Side-chain swaps in a minibinder against the ferric uptake regulation protein

A binder for this site on the ferric uptake regulation protein must cover nonpolar surface in the midst of charge. The mostly helical patch offers tyrosine and proline rings, but lysines, an arginine and an aspartate lie among them, and charged groups are costly to shield from water unless they receive a polar partner. No binding or structural measurement enters this account: every structure and every outcome is a prediction.

The target sequence is: MNRTQKQKVELLCQQRGVRLTPQRLTVLELIVTHQGAISAYDLLEQLKQIEPQAKPPTIYRALDFLVTQGFVHKVESINSYISCCVIGEHAHFSQLFICRTCDDVVEFHDNDITKQLTKHAEQIGFSVENHIVETHGTCKTCLSNNKKN

The starting minibinder, of 93 residues, is: GLTANVSLPEARRRALAAFDRLPESDRRNFADAVRMQRRWLEERGLDVDLPPGLSGREVLRRVLRVLRSAVDLAQFVAYFLEYTDAELAALLR

Folding the sequences together gives this model.
Amino acid sequence: MNRTQKQKVELLCQQRGVRLTPQRLTVLELIVTHQGAISAYDLLEQLKQIEPQAKPPTIYRALDFLVTQGFVHKVESINSYISCCVIGEHAHFSQLFICRTCDDVVEFHDNDITKQLTKHAEQIGFSVENHIVETHGTCKTCLSNNKKN
Amino acid sequence: GLTANVSLPEARRRALAAFDRLPESDRRNFADAVRMQRRWLEERGLDVDLPPGLSGREVLRRVLRVLRSAVDLAQFVAYFLEYTDAELAALLR
């Protein structure tokens, strides 16, 4: 994680009155530097190389904090975590494309999709607190590999 | 080492009572943590059936029944629930 990104995260935590402990920051940096989504299991194993006394609650409490603050998204369908490409107050509204072949994840924020979901929810009296829309398919790379046979 | 002045059944009761006082997030995450680190149980020769969908409390109850001593129970809760030294001492007192 570059210095500018780190400073933004630290500033947001200060503004929100929450503490970005060294341990929480370390876990965030492990996720940011990982290519693609990473499981809590792999995160704990990597963290133990830095903090050998790390235990399962260590990782889950850090992940709960990072997800709540919108720095990380949980990809429920593959039980893994990615860094959020839009760090901010409203990172609770995201859309994900997930390749079923290679598990690559593309995050995007389409205001029209969010608006339509909110509109439908309001019509039936449902209160939306957040949404992560997970869409499964096959990425361009995997499609190209399959078609060459 | 750890010594226990309490029976295993009493240590189990204390562990369940302490679990019920945990924050909701810690209780929810506990079942996932035990499944994530099932190797911890396997390395100790502990065979426990943990199908998906069990509550954290039911996961704890099943593990508690296969743990062989109050000291082993204390090691389990220290690892999976991060019991403090004071909590471990109270459990084993």
């Amino acid at each position: 994680m570059n210095r500018t990104q780190k400073q933004k995260v630290e500033l947001l935590c200060q503004q929100r009155g929450v503490r970005l402990t060294p341990q929480r920051l370390t876990v965030l940096e492990l996720i940011v530097t990982h290519q693609g989504a990473i499981s809590a299991y792999d995160l704990l194993e990597q963290l133990k190389q830095i903090e050998p006394q790390a235990k399962p609650p260590t990782i889950y409490r850090a992940l709960d904090f990072l997800v709540t603050q919108g720095f990380v998204h949980k990809v429920e369908s593959i039980n893994s975590y990615i860094s959020c490409c839009v760090i901010g107050e409203h990172a609770h509204f995201s859309q994900l494309f997930i390749c079923r072949t290679c598990d690559d994840v593309v995050e995007f924020h389409d205001n029209d999709i969010t608006k339509q979901l909110t509109k439908h929810a309001e019509q039936i009296g449902f209160s939306v607190e957040n949404h992560i829309v997970e869409t499964h398919g096959t990425c361009k790379t995997c499609l190209s590999n399959n078609k060459k046979n | 080492g750890l010594t226990a002045n309490v029976s295993l059944p009493e240590a189990r009761r204390r562990a369940l009572a302490a679990f019920d006082r945990l924050p909701e997030s810690d209780r929810r995450n506990f079942a996932d943590a035990v499944r994530m680190q099932r190797r911890w149980l396997e390395e100790r020769g502990l065979d426990v059936d943990l199908p998906p969908g069990l509550s954290g409390r039911e996961v704890l109850r099943r593990v508690l029944r296969v743990l062989r001593s109050a000291v082993d129970l204390a090691q389990f809760v220290a690892y999976f629930l991060e019991y403090t030294d004071a909590e471990l001492a109270a459990l084993l007192r």

The binder approaches with two helices and a loop. On its helix 2, Asp26 forms a salt bridge with target Arg61, Asn29 hydrogen bonds to target Asp64, and both Asn29 and Ala33 lie against target Tyr60. Further along, Met36 spans target Ala40, Tyr41, Pro56 and Tyr60, while Gln37 meets target Leu44 and Arg39 hydrogen bonds to target Tyr41. Tyr79 and Phe80 on binder helix 4, with Glu82 in the following loop, engage the region around target Lys55 and Pro56. This design is the current lead at the outset, and each candidate is made from the current lead and compared with it.

The first candidate carries Phe80Trp, and predicted affinity decreases. The phenylalanine rests on target Pro56, a common pairing of aromatic and proline rings. With tryptophan the model cannot place the binder reliably, so there are no new contacts to inspect. The larger ring may be difficult to accommodate.

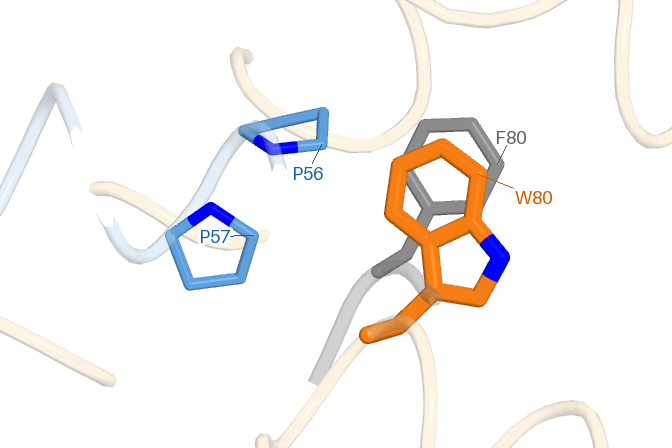
Phe80Trp beside target Pro56 and Pro57, with the old side chain in gray, the new one in orange and target residues in blue. Dashes in these pictures mark polar contacts in a single prediction; the text counts only contacts that most of the models share.

Tyr79Gly, one position earlier in helix 4, makes the design less likely to bind, by the model. The tyrosine hydrogen bonds to target Lys48 and lies against Lys55 and Pro56. Glycine has no side chain for either task and tends to destabilize helices, which may be why no dependable complex is predicted.

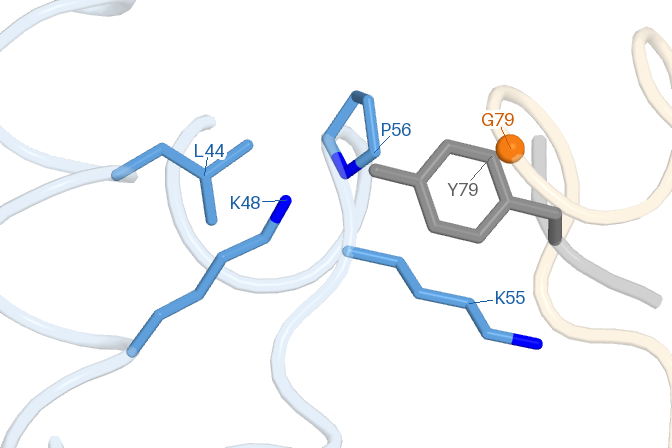
Tyr79Gly with target Leu44, Lys48, Lys55 and Pro56.

With Leu81Phe, also in helix 4, predicted affinity increases greatly, and this candidate becomes the current lead. Leucine only grazes target Pro57 and Arg61, and phenylalanine only grazes Pro57, so direct contact does not explain the gain. Elsewhere, binder Arg28 gains a salt bridge with target Asp64, while binder Gln37 loses contact with target Leu44. The ring may act indirectly, by adjusting how the binder's helices sit.

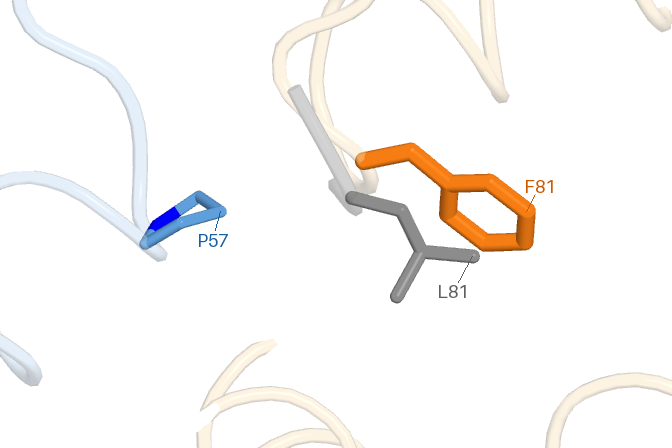
Leu81Phe beside target Pro57.

Asp26Glu, in helix 2, sharply decreases predicted affinity. The aspartate pairs with target Arg61, and although glutamate keeps the negative charge, the binder's placement becomes uncertain. A salt bridge depends on distance and direction as well as charge, and one extra methylene probably puts the carboxylate out of position.

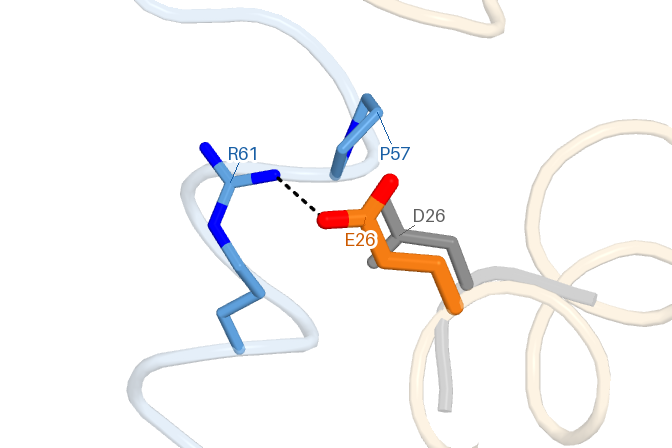
Asp26Glu with target Pro57 and Arg61.

The loop swap Glu82Lys gives a candidate that is less likely to bind, by the model. Lysine preserves the contacts with target Lys55 and Pro57 and the hydrogen bond to Thr58, but replaces the salt bridge to Arg61 with a close approach of two positive charges. That repulsion plausibly outweighs the new contacts of binder Asp32 with target Tyr60 and binder Gln37 with target Tyr41.

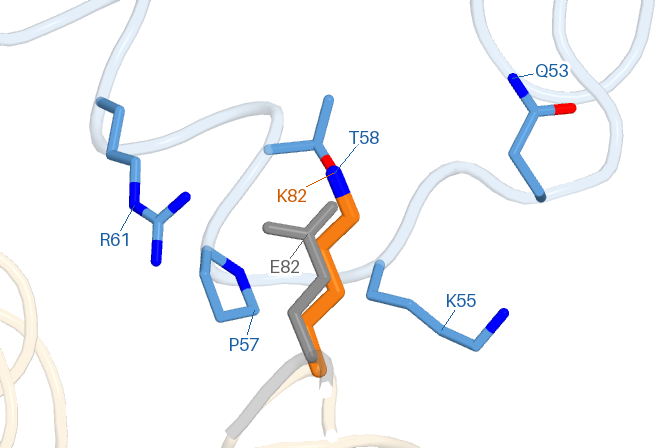
Glu82Lys among target Gln53, Lys55, Pro57, Thr58 and Arg61.

Ala33Val enlarges a side chain on helix 2, and predicted affinity decreases steeply. The alanine methyl sits against target Tyr60, whereas the valine candidate yields no trustworthy arrangement of the two chains. The helix seems to pass too close to the ring to admit a branched side chain.

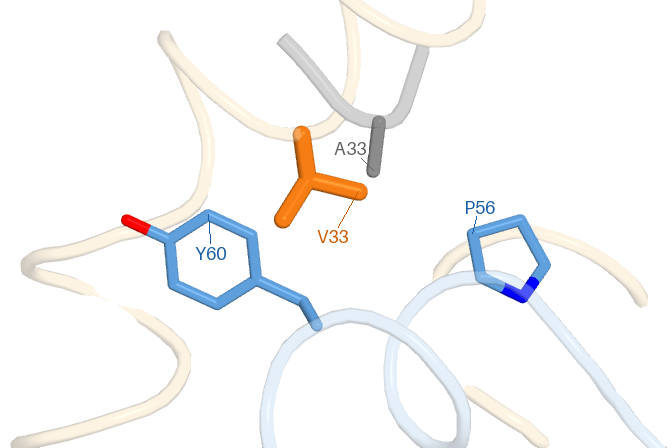
Ala33Val with target Pro56 and Tyr60.

With Tyr79Ser, the design is much less likely to bind, by the model, and its position on the target is unresolved. Serine retains a hydroxyl but holds it close to the backbone. It presumably can neither reach target Lys48 nor replace the ring against Lys55 and Pro56.

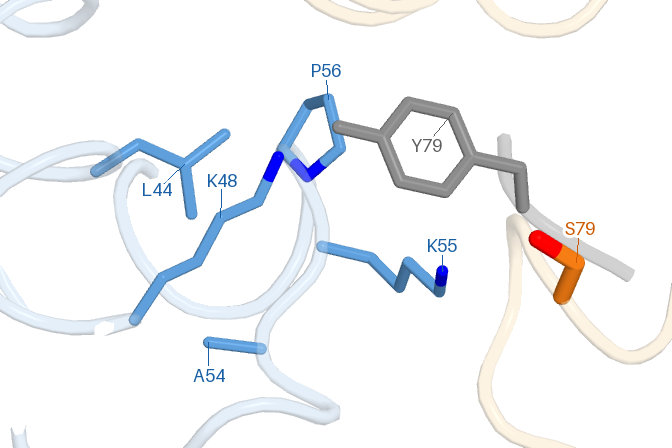
Tyr79Ser with target Leu44, Lys48, Ala54, Lys55 and Pro56.

Glu82Gly removes the loop side chain, and predicted affinity increases, so the swap joins Leu81Phe in the current lead. Glycine gives up the hydrogen bond to target Thr58 and the salt bridge to Arg61, and merely brushes Lys55 and Pro57. Meanwhile, a backbone hydrogen bond appears between binder Ala78 and target Lys55. Glycine's conformational freedom may let the chain settle into this arrangement. Taken with the lysine result, this suggests that the salt bridge is dispensable here, although a positive charge is unwelcome.

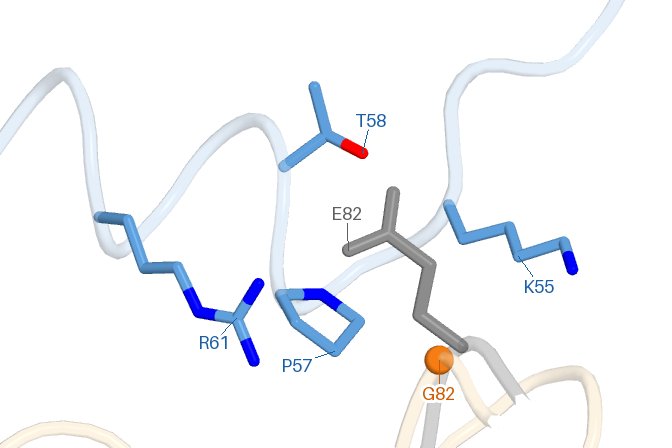
Glu82Gly with target Lys55, Pro57, Thr58 and Arg61.

Predicted affinity decreases with Ser25Tyr, in helix 2. The serine makes only glancing contact with target Asp64, while the tyrosine leans on target Arg61. Added contact need not be useful: the ring may crowd an arginine that already has a partner in binder Asp26.

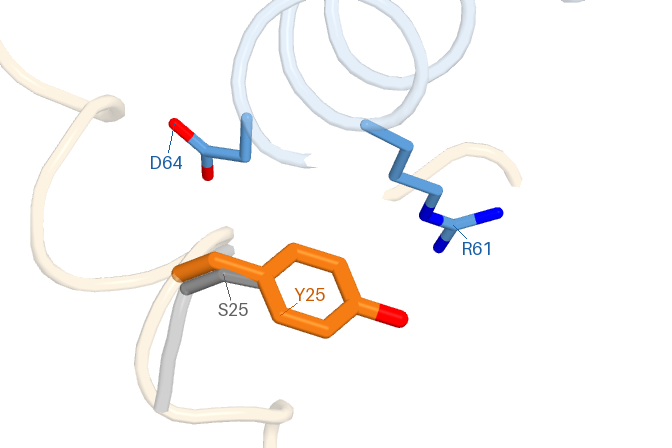
Ser25Tyr beside target Arg61 and Asp64.

Ser25Arg, at the same position, leaves the candidate far less likely to bind, by the model. Like tyrosine, the arginine lies against target Arg61, but it also brings a positive charge close to that residue. Repulsion added to bulk would account for the larger penalty.

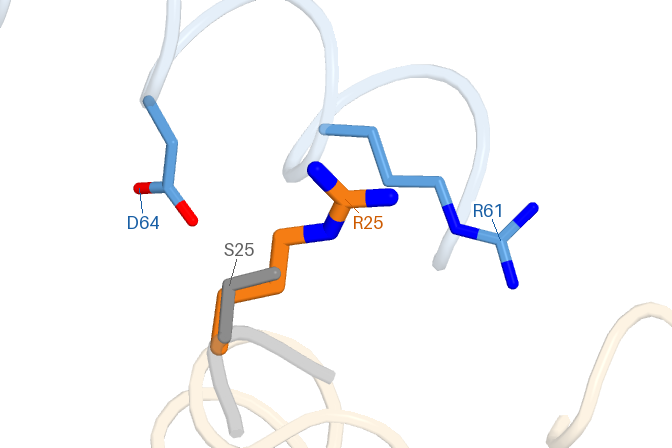
Ser25Arg beside target Arg61 and Asp64.

When helix 4 takes the swap Ala78Phe, predicted affinity decreases. The backbone hydrogen bond between this position and target Lys55 gives way to packing of the phenylalanine against the same lysine. The trade appears to be a poor one, perhaps because a small side chain permits the close approach that the hydrogen bond needs.

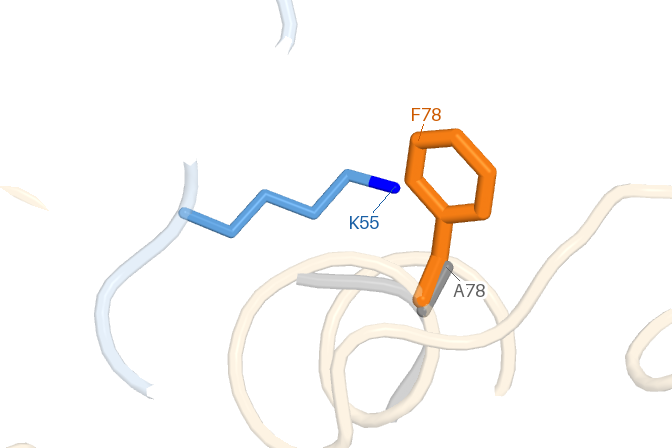
Ala78Phe beside target Lys55.

Asn29Glu, in helix 2, brings a large decrease in predicted affinity. Asparagine rests on target Tyr60 and hydrogen bonds to Asp64, but with glutamate the model settles on no clear binding mode. An amide can donate a hydrogen bond to aspartate, whereas a carboxylate cannot and would be expected to repel it.

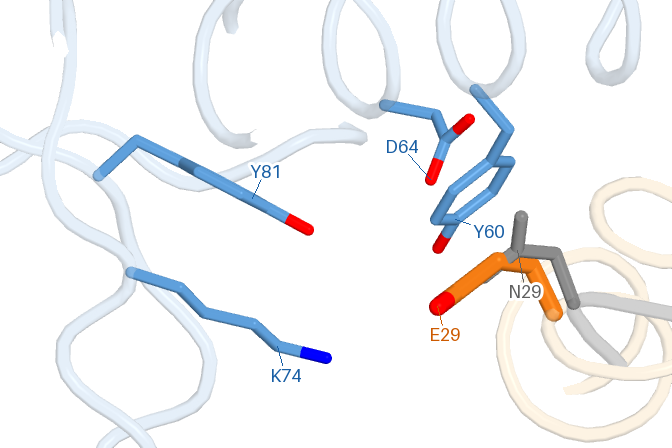
Asn29Glu with target Tyr60, Asp64, Lys74 and Tyr81.

The candidate bearing Ala33His is much less likely to bind, by the model. As with valine, replacing the methyl that touches target Tyr60 leaves the complex poorly defined. Because two chemically different side chains fare alike, lack of room is the simplest inference.

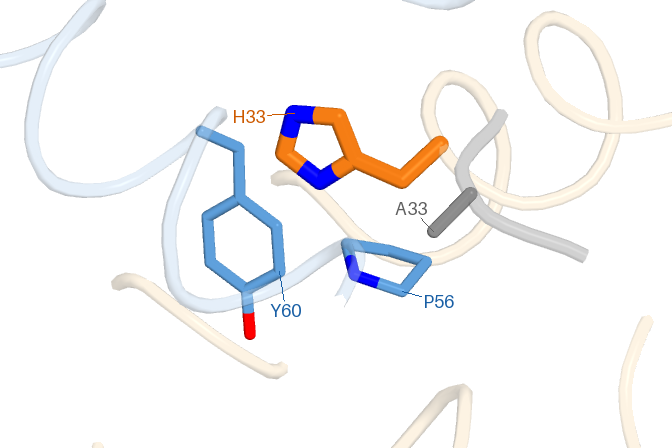
Ala33His with target Pro56 and Tyr60.

Leu67Ala shortens a side chain in a binder loop, and predicted affinity increases. The current lead now carries it along with Leu81Phe and Glu82Gly. Neither leucine nor alanine makes lasting contact with the target, so the contacts offer no explanation. An effect on the binder's own conformation is possible.

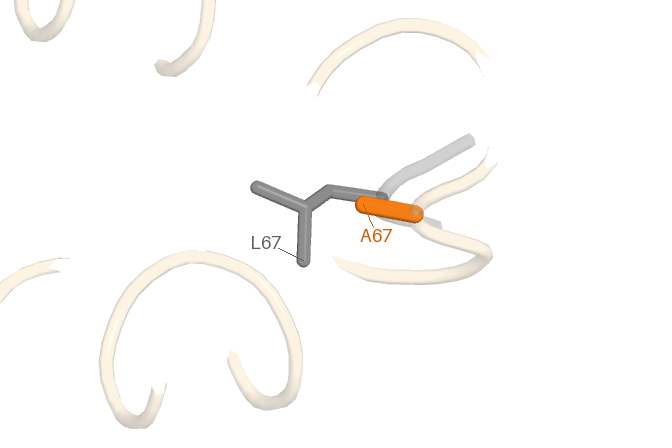
Leu67Ala, with no target residue near enough to be drawn.

Tyr79Ser is now made in this new background, and predicted affinity again decreases greatly. In the current lead the tyrosine hydrogen bonds to target Lys48 and lies against Lys48, Lys55 and Pro56, whereas serine scarcely reaches Lys55. Binder Ala78 and Tyr83 both lose their backbone hydrogen bonds to target Lys55. Binder Phe80 shifts from target Pro56 to Pro57, which binder Phe81 also comes to rest on. The tyrosine thus appears to hold this whole segment in register.

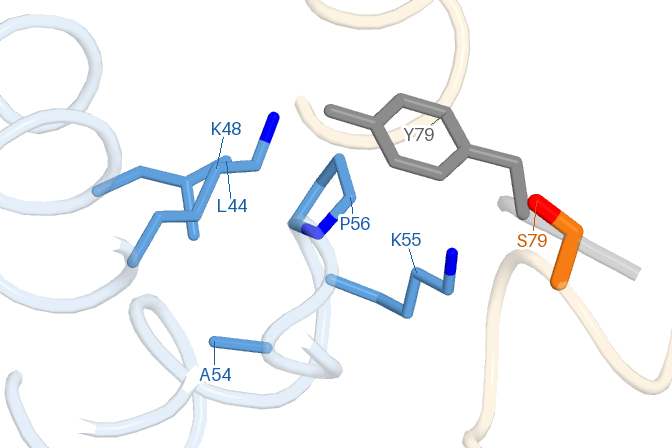
Tyr79Ser with target Leu44, Lys48, Ala54, Lys55 and Pro56.

By the model, Asn29Ser makes binding less likely. Serine keeps the contact with target Tyr60 but loses the hydrogen bond to Asp64, probably because it is too short. Across the interface, binder Tyr79 also stops packing against target Lys48.

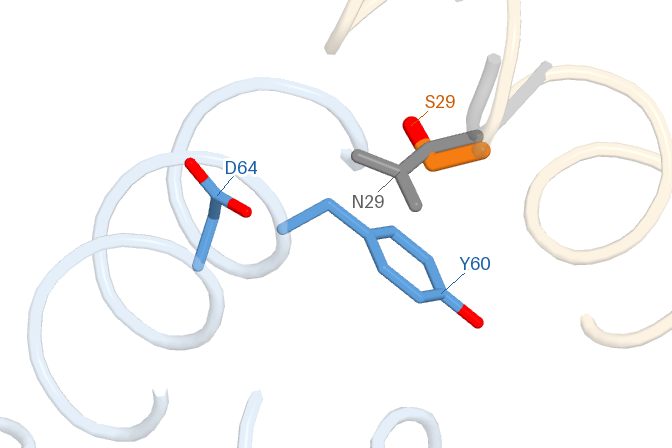
Asn29Ser with target Tyr60 and Asp64.

Arg28Tyr, in helix 2, decreases predicted affinity. The arginine forms a salt bridge with target Asp64, while tyrosine finds no consistent partner on the target. A new hydrogen bond between binder Asp32 and target Tyr60 apparently does not compensate. Positive charge seems useful here, opposite an aspartate, in contrast to binder positions 25 and 82, which lie near an arginine.

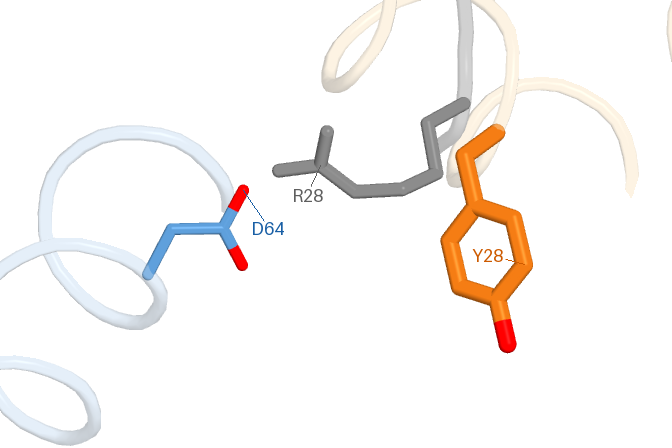
Arg28Tyr beside target Asp64.

With Asn29Ile, the candidate is far less likely to bind, by the model. Isoleucine touches target Tyr60, Arg61 and Asp64, but its side chain cannot hydrogen bond. Binder Asp32 gains a salt bridge with target Lys74 and binder Gln37 meets target Tyr41, while binder Ala78 loses its backbone hydrogen bond to target Lys55 and binder Tyr79 its packing against target Lys48. The likely cost is hydrocarbon placed against charged groups, together with a shifted interface. None of the three replacements at position 29 appears able to serve target Asp64 as asparagine does.

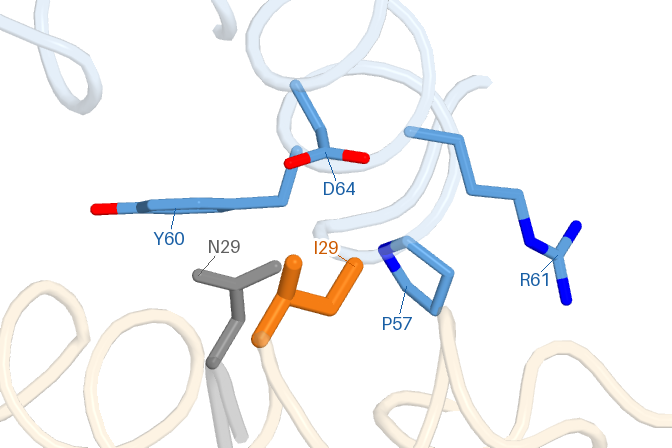
Asn29Ile among target Pro57, Tyr60, Arg61 and Asp64.

The best design of the series combines Leu67Ala, Leu81Phe and Glu82Gly. Its predicted affinity is far higher than that of the start, and its interface is modelled with confidence. Its sequence is: GLTANVSLPEARRRALAAFDRLPESDRRNFADAVRMQRRWLEERGLDVDLPPGLSGREVLRRVLRVARSAVDLAQFVAYFFGYTDAELAALLR

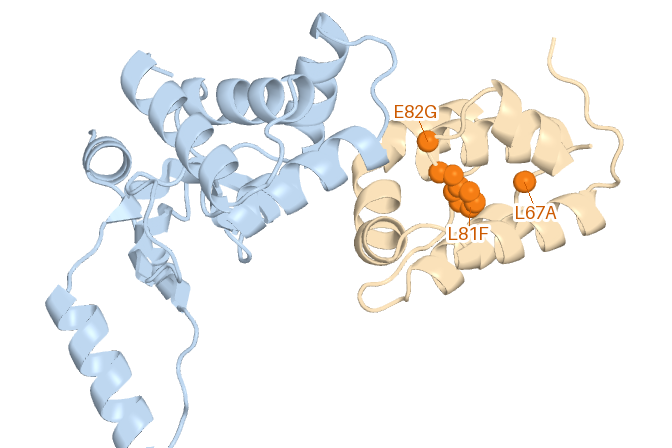
The whole final complex, with the target in pale blue, the binder in pale orange and the side chains that differ from the start as orange spheres.

The predictions favor a binder that engages this target through two groups of residues. On binder helix 2, Asp26 supplies a short acidic side chain for target Arg61, while Arg28 and Asn29 supply a positive charge and a neutral hydrogen bond donor for target Asp64. Position 33 is best kept as small as alanine against target Tyr60. Binder Met36 covers the neighboring nonpolar surface, although no swap tests its contribution.

On binder helix 4, the predictions favor tyrosine at 79, with its ring against target Lys55 and Pro56 and its hydroxyl available to Lys48, and phenylalanine over tryptophan at 80. Binder Ala78 and the loop residue Tyr83 add backbone hydrogen bonds with target Lys55. Phenylalanine at 81, glycine at 82 and alanine at 67 are preferred despite making little or no contact themselves. The changes to avoid, by the model, are positive charge near target Arg61, an acidic or nonpolar replacement for binder Asn29, a longer acid at binder position 26, added bulk at 25, 33 or 78, and loss of the aromatic side chain at 79.